Engineer: The target is colanic acid biosynthesis protein WcaM from Salmonella enterica.

Target sequence: MVGEQGGSLHNVTLDVRGSDCVIKGVTMSGFGPVAQIFIGGKEPQVMRNLLIDNITVTHANYAILRQGFHNQMDGARIMHSRFSDLQGDAIEWNVAINDPQHPDFRSPH

Starting minibinder: PALHQNLNVRLDDQFFRATFTIDGDRVILDVTHRGRTRRFVFPREDADADEDDPLSEDELFRYLKRALERLGVLPA

Co-folded model of the target and the binder:
Amino acid sequence: MVGEQGGSLHNVTLDVRGSDCVIKGVTMSGFGPVAQIFIGGKEPQVMRNLLIDNITVTHANYAILRQGFHNQMDGARIMHSRFSDLQGDAIEWNVAINDPQHPDFRSPH
Amino acid sequence: PALHQNLNVRLDDQFFRATFTIDGDRVILDVTHRGRTRRFVFPREDADADEDDPLSEDELFRYLKRALERLGVLPA
Repeated sequence: MVGEQGGSLHNVTLDVRGSDCVIKGVTMSGFGPVAQIFIGGKEPQVMRNLLIDNITVTHANYAILRQGFHNQMDGARIMHSRFSDLQGDAIEWNVAINDPQHPDFRSPH
Repeated sequence: PALHQNLNVRLDDQFFRATFTIDGDRVILDVTHRGRTRRFVFPREDADADEDDPLSEDELFRYLKRALERLGVLPA
């Protein structure tokens, strides 16, 4: 998935569904969608190298929402971005850490 | 205005909510489990990072690991 440059998006959700996605230089708003950027998916996968750079999200519910109980992220970066006037969180990451990729978080037996 | 990042984590049958706030050169981590919240303060590891940039996923997990070790949830 390749993000839009210099554009303005109103009441649109951008779905991250694979690796090497770039979302850069966009302004996003609107209370229609739950999130402006949604990172989820029904199938197990590792999503690599997500870049979110220089975005502006305002007058929205959630800016970036990841439902990561069935997927994993590697190399994700969010930088140089602005968030204001949100009804929800700017960034919310929902993950499970009892899997092989997070061995240091295993609970005591 | 401080940037808040939330990490909701399932560890076995337990759920933790970790709220990270970047405050200048410090990271404030509030860990909530079973309705009890404990606060930790860490120096931000990347001194050159833009104060308005969110923490990377790797940073989130490193800080959370340290907090859970201090809470006795993870072995040190």

Analyst: However plausible they seem, all the structures and binding effects here are computed, not measured.

Engineer: In the first trial, suppose the starting design, our baseline, acquires V9I. Which direction would binding move?

Analyst: Probably nowhere; it is predicted to stay flat. Val9, in the binder's first strand, rests against the target's Ile97. Isoleucine adds a little hydrophobic bulk, but the variant has no reliable pose, so its contacts are unknown. Val9 stays.

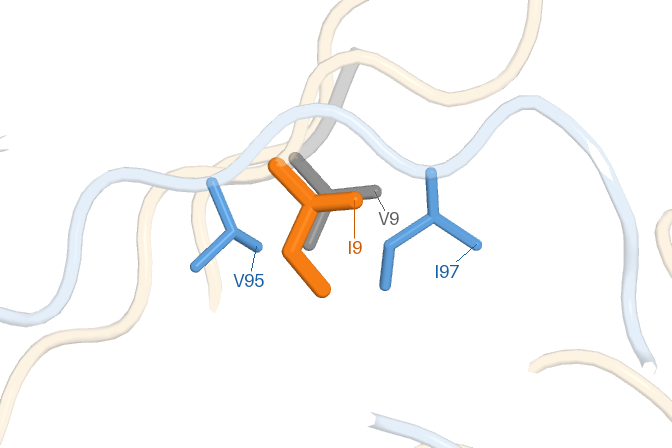
V9I near the target's Val95 and Ile97, with the old side chain in gray, the new one in orange and target residues in blue. Only one of the repeated predictions is pictured each time, with dashes for its possible hydrogen bonds; the text counts only contacts that most of the models share.

Engineer: How would you characterise the impact of E57K on the bound state?

Analyst: It is predicted to be destabilised. Glu57, in the binder's first helix, forms a salt bridge with the target's Arg66, lies against Met73 and Trp93, and hydrogen-bonds to Trp93. A positive charge may be unwelcome near Arg66, though the variant's placement is too uncertain to confirm that. The baseline stands.

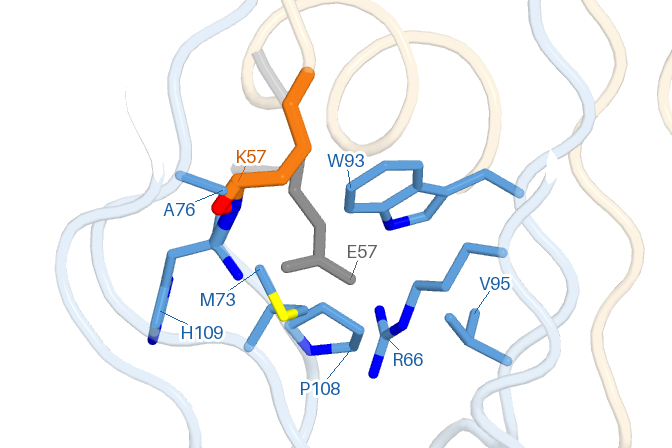
E57K with the target's Arg66, Met73 and Trp93.

Engineer: N6P: keep or toss, binding-wise?

Analyst: Either; predicted binding is about the same, so Asn6 remains. This first-strand residue hydrogen-bonds to the target's Asp89 and pairs its backbone with Ile91 and Trp93. Proline, lacking a backbone NH, keeps only the Trp93 pairing. It nestles against Asp89, Ile91 and Glu92, which may offset the loss.

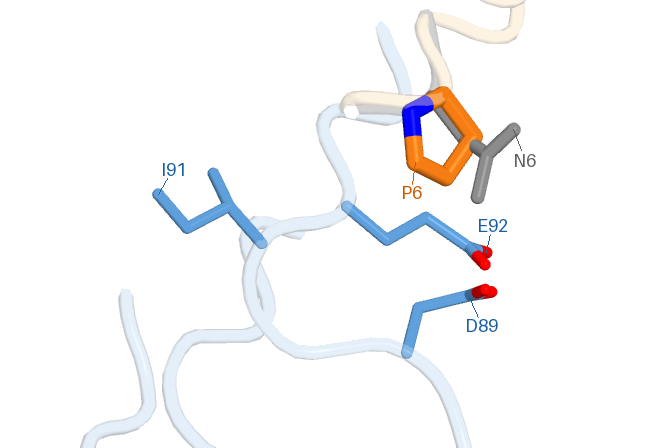
N6P beside the target's Asp89, Ile91 and Glu92.

Engineer: If the baseline acquires A2P/L11I, which way does binding go?

Analyst: Most likely it stays level. The binder's Ala2 is a loop residue with no lasting target contact, while Leu11, in the first strand, touches the target's Ile97 and Asn98. The variant cannot be placed with confidence, and neither substitution is carried forward.

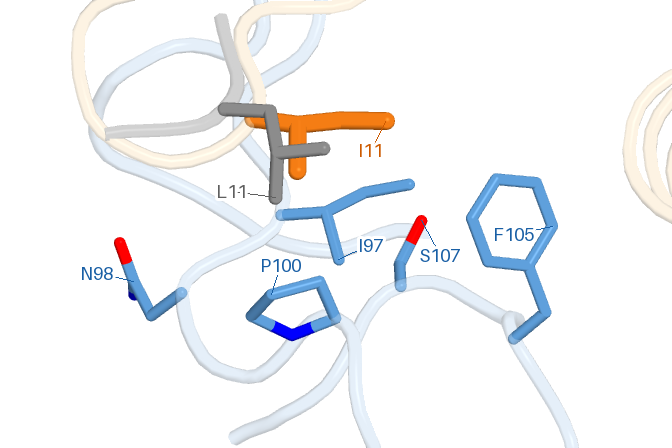
L11I with the target's Ile97 and Asn98.

Engineer: What does L7P do to the bound state?

Analyst: It destabilises it, in the prediction. The binder's Leu7 leans on the target's Trp93, between residues that pair with the target's backbone. Proline would remove much of that hydrophobic side chain and could distort the strand, but that is inference, as no dependable pose emerges. Leu7 stays.

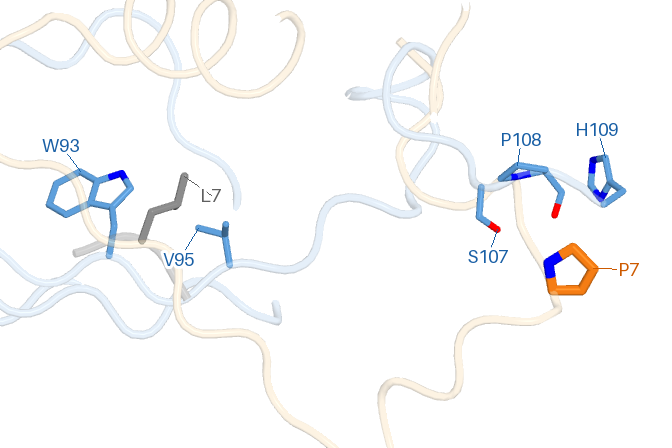
L7P near the target's Trp93 and Val95, with the variant laid onto the earlier design's pose.

Engineer: Keep or toss E57P/V73W?

Analyst: Either; modelled binding hardly changes, so the baseline stands. At binder position 57, proline gives up the salt bridge to the target's Arg66 and the hydrogen bond to Trp93, and sits against Ala76 and Trp93. Binder loop position 73 makes no consistent contact as valine or tryptophan. Elsewhere, the binder's Arg10 gains a salt bridge with the target's Asp99, which may compensate.

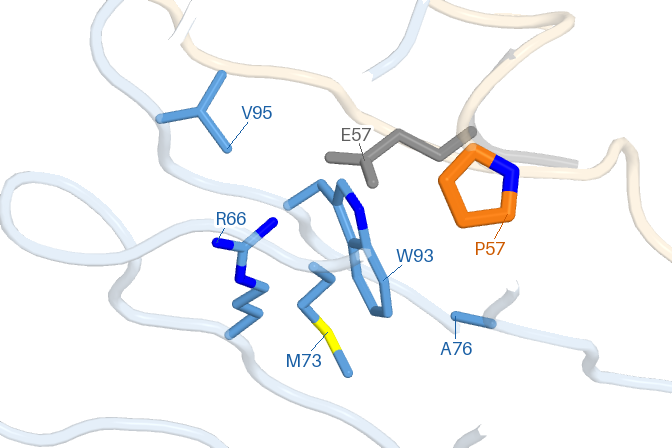
E57P with the target's Arg66, Ala76 and Trp93.

Engineer: Suppose the baseline takes L74Y. Where does binding move?

Analyst: Probably nowhere, by the prediction. Leu74, in a binder loop near the chain's end, touches the target's Phe105. Tyrosine could in principle stack with that ring, but the pose is too uncertain to tell. Leu74 is retained.

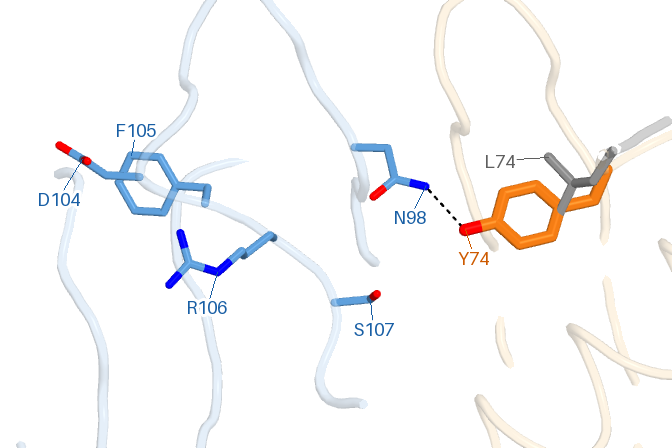
L74Y near the target's Phe105.

Engineer: How would you characterise the effect of H4A/E57D on the bound state?

Analyst: It is predicted to be stabilised, and this becomes the baseline. In the binder's opening loop, His4 only grazes the target's Ala90 and Ile91, and alanine just brushes Ile91. The shorter acid, Asp57, keeps the hydrogen bond to the target's Trp93 but loses the Arg66 salt bridge. The pose shifts, and the binder's Val9 gains contact with the target's Val95. The new seating may explain the gain, but neither substitution can take the credit alone.

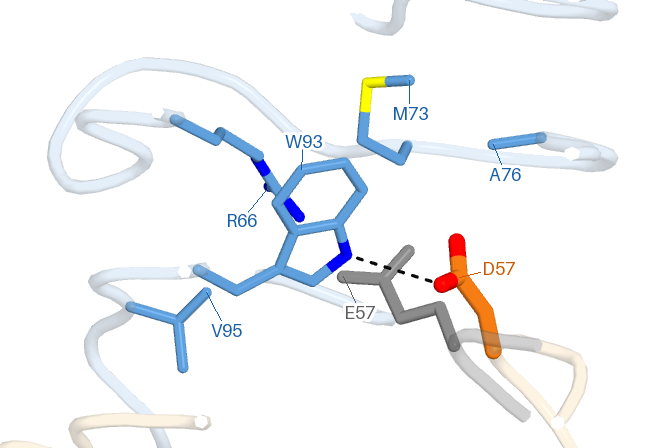
E57D with the target's Arg66, Met73 and Trp93.

Engineer: D58R: keep or toss?

Analyst: Keep; predicted binding improves greatly, making this the baseline. Asp58, in the binder's first helix, scarcely reaches the target's His109, whereas arginine forms a salt bridge with the target's Asp74. The neighbouring binder residue, Asp57, trades its Trp93 hydrogen bond for one to the backbone of Asp74, and touches Met73. That brings two acids close together, and the arginine plausibly eases their repulsion.

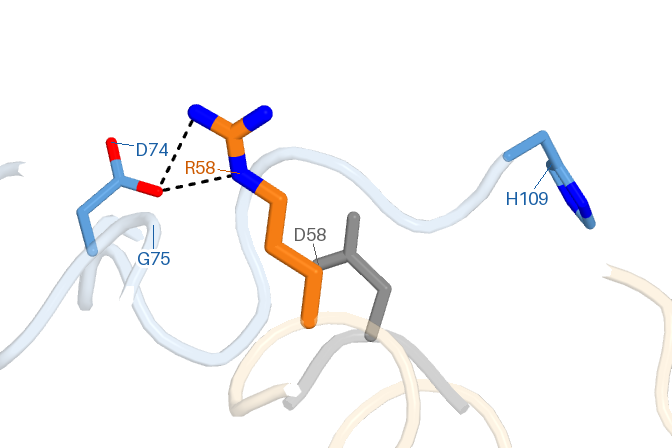
D58R with the target's Asp74, Gly75 and His109.

Engineer: With R10W added to the baseline, which direction would binding move?

Analyst: It is expected to stay flat. In the binder's first strand, Arg10 pairs its backbone with the target's Val95 and Ile97 and touches Ala96. Tryptophan preserves the pairing and lies against Phe69 and Asn94 instead. The backbone seems to matter more here than the side chain. Arg10 stays.

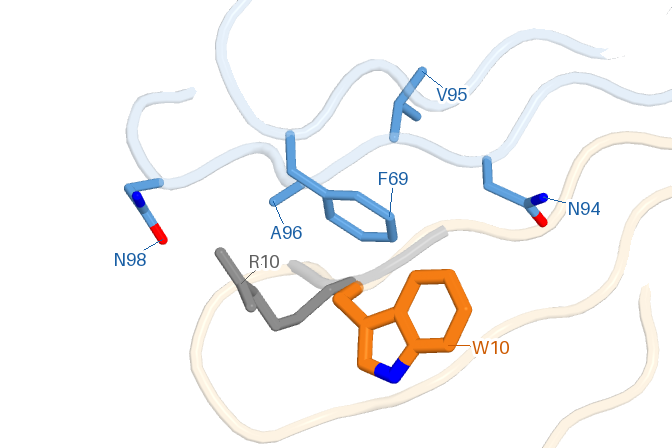
R10W with the target's Phe69, Asn94 and Ala96.

Engineer: What is the impact of D57L on the bound state?

Analyst: It is strongly destabilised in the model. In the baseline, the binder's Asp57 hydrogen-bonds to the backbone of the target's Asp74, Gly75 and Ala76. Leucine touches Ala76, Ile78 and Trp93, but those hydrogen bonds vanish. The pose shifts, and the binder's Asp53 lets go of the target's Met79 and His80. Proline was tolerated on an earlier baseline, so an acid is not always required, but this arrangement appears to depend on aspartate's grip on the loop. Asp57 stays.

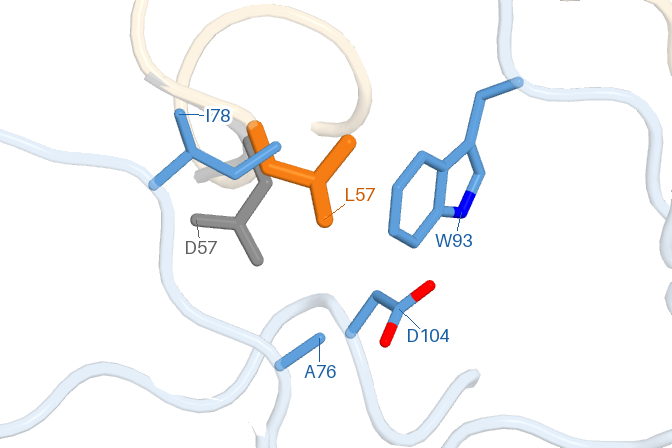
D57L with the target's Ala76, Ile78 and Trp93, with the old binder laid onto the new pose.

Engineer: N8S: keep or toss, for binding?

Analyst: Toss; computed binding worsens sharply. Asn8, in the middle of the binder's first strand, hydrogen-bonds to the target's Glu92 and Asn94 and pairs its backbone with Trp93 and Val95. The smaller serine keeps all of these, so the contacts do not explain the drop.

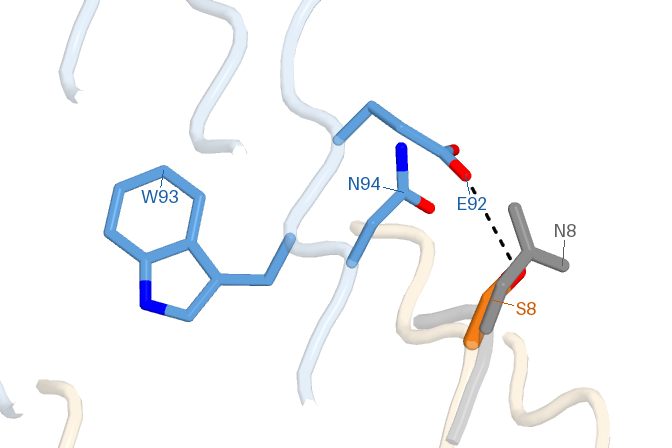
N8S with the target's Glu92, Trp93 and Asn94.

Engineer: If the baseline acquires Q5I, which way would binding move?

Analyst: Upward, the prediction says, and it becomes the baseline. Both glutamine and isoleucine at this first-strand position rest on the target's Ile91. Isoleucine is hydrophobic and favors strands, so it probably suits that neighbour better. The binder's Leu3 now also reaches Ile91, and its Asn8 meets the target's Phe69, although some contacts elsewhere lapse.

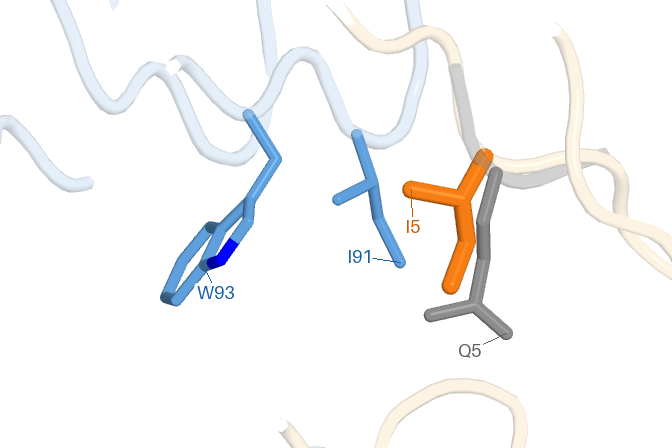
Q5I beside the target's Ile91 and Trp93.

Engineer: How does P54I affect the bound state?

Analyst: It is modelled as stabilised, and the substitution joins the baseline. Pro54, in the binder's fifth strand, touches the target's Ile78 but has no backbone NH to offer. Isoleucine forms a backbone hydrogen bond with Ile78 and also contacts Met79 and Ser81. The binder's Asp48 gains a salt bridge and a hydrogen bond with the target's Arg77. Better pairing along this second target strand is a likely reason.

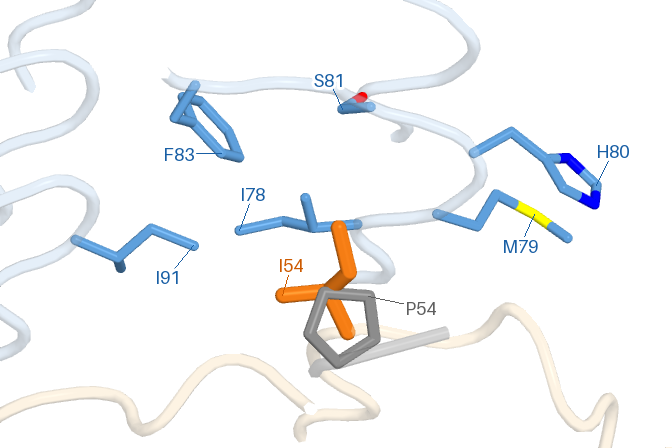
P54I with the target's Ile78, Met79 and Ser81.

Engineer: Is F61T a keep or a toss?

Analyst: Either; binding is predicted to be about the same, so Phe61 remains. From the binder's first helix, it lies against the target's Val95, His102 and Phe105. Threonine loses these contacts and only skims Pro108 and His109. That so little changes suggests the ring is not essential.

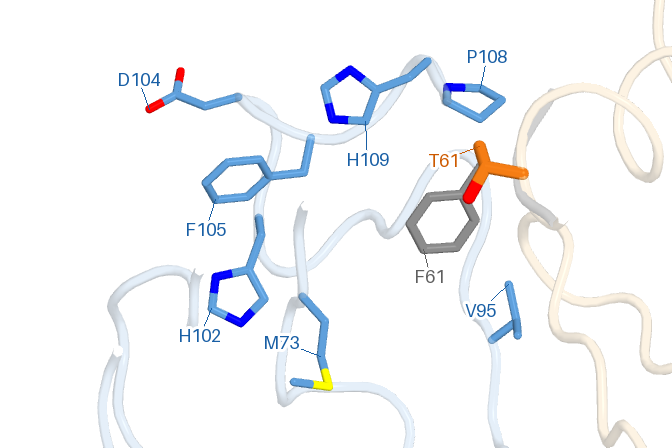
F61T with the target's Val95, His102, Phe105, Pro108 and His109.

Engineer: Suppose the baseline acquires I54Y/P75R. Which direction would binding move?

Analyst: Downward, according to the prediction, so both are dropped. The binder's Tyr54 keeps only the contact with the target's Met79, losing the backbone bond to Ile78, and the binder's Asp48 parts from the target's Arg77. Binder loop position 75 has no stable contact as proline or arginine. The bulky ring is the likelier cause, though the trial does not separate the substitutions.

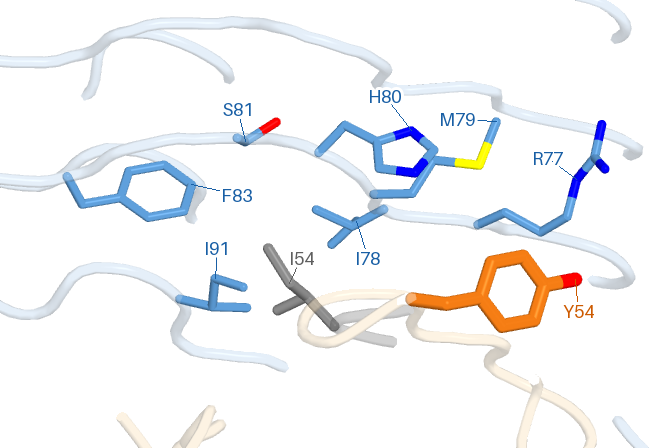
I54Y with the target's Arg77, Ile78 and Met79.

Engineer: Which design is best overall?

Analyst: The one carrying H4A/Q5I/P54I/E57D/D58R. It is predicted to bind far better than the start, with a confidently modelled interface.

Its sequence: PALAINLNVRLDDQFFRATFTIDGDRVILDVTHRGRTRRFVFPREDADADEDDILSDRELFRYLKRALERLGVLPA

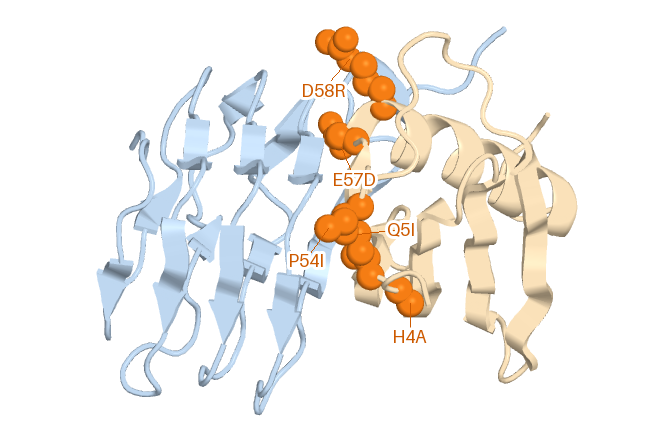
The whole final complex, with the target in pale blue, the binder in pale orange and the side chains that differ from the start as orange spheres.

Engineer: So what does this target want from a binder?

Analyst: The predictions favor backbone pairing along two stretches of the target. Binder residues 6, 8 and 10 pair with the target from Ile91 to Ile97. That strand does best with a hydrophobic isoleucine at 5, leucine at 7 and asparagine at 8. The binder's Ile54 and Leu55 pair with the target's Ile78, and position 54 appears to want a moderately sized hydrophobic residue with a free backbone NH.

At the target's loop from Asp74 to Ala76, the predictions favor aspartate at binder position 57 to hold the backbone, and arginine at 58 to meet the acid. Binder positions 6, 10 and 61 look more forgiving. The substitutions to avoid are proline at 7, serine at 8, lysine or leucine at 57 and, less certainly, tyrosine at 54.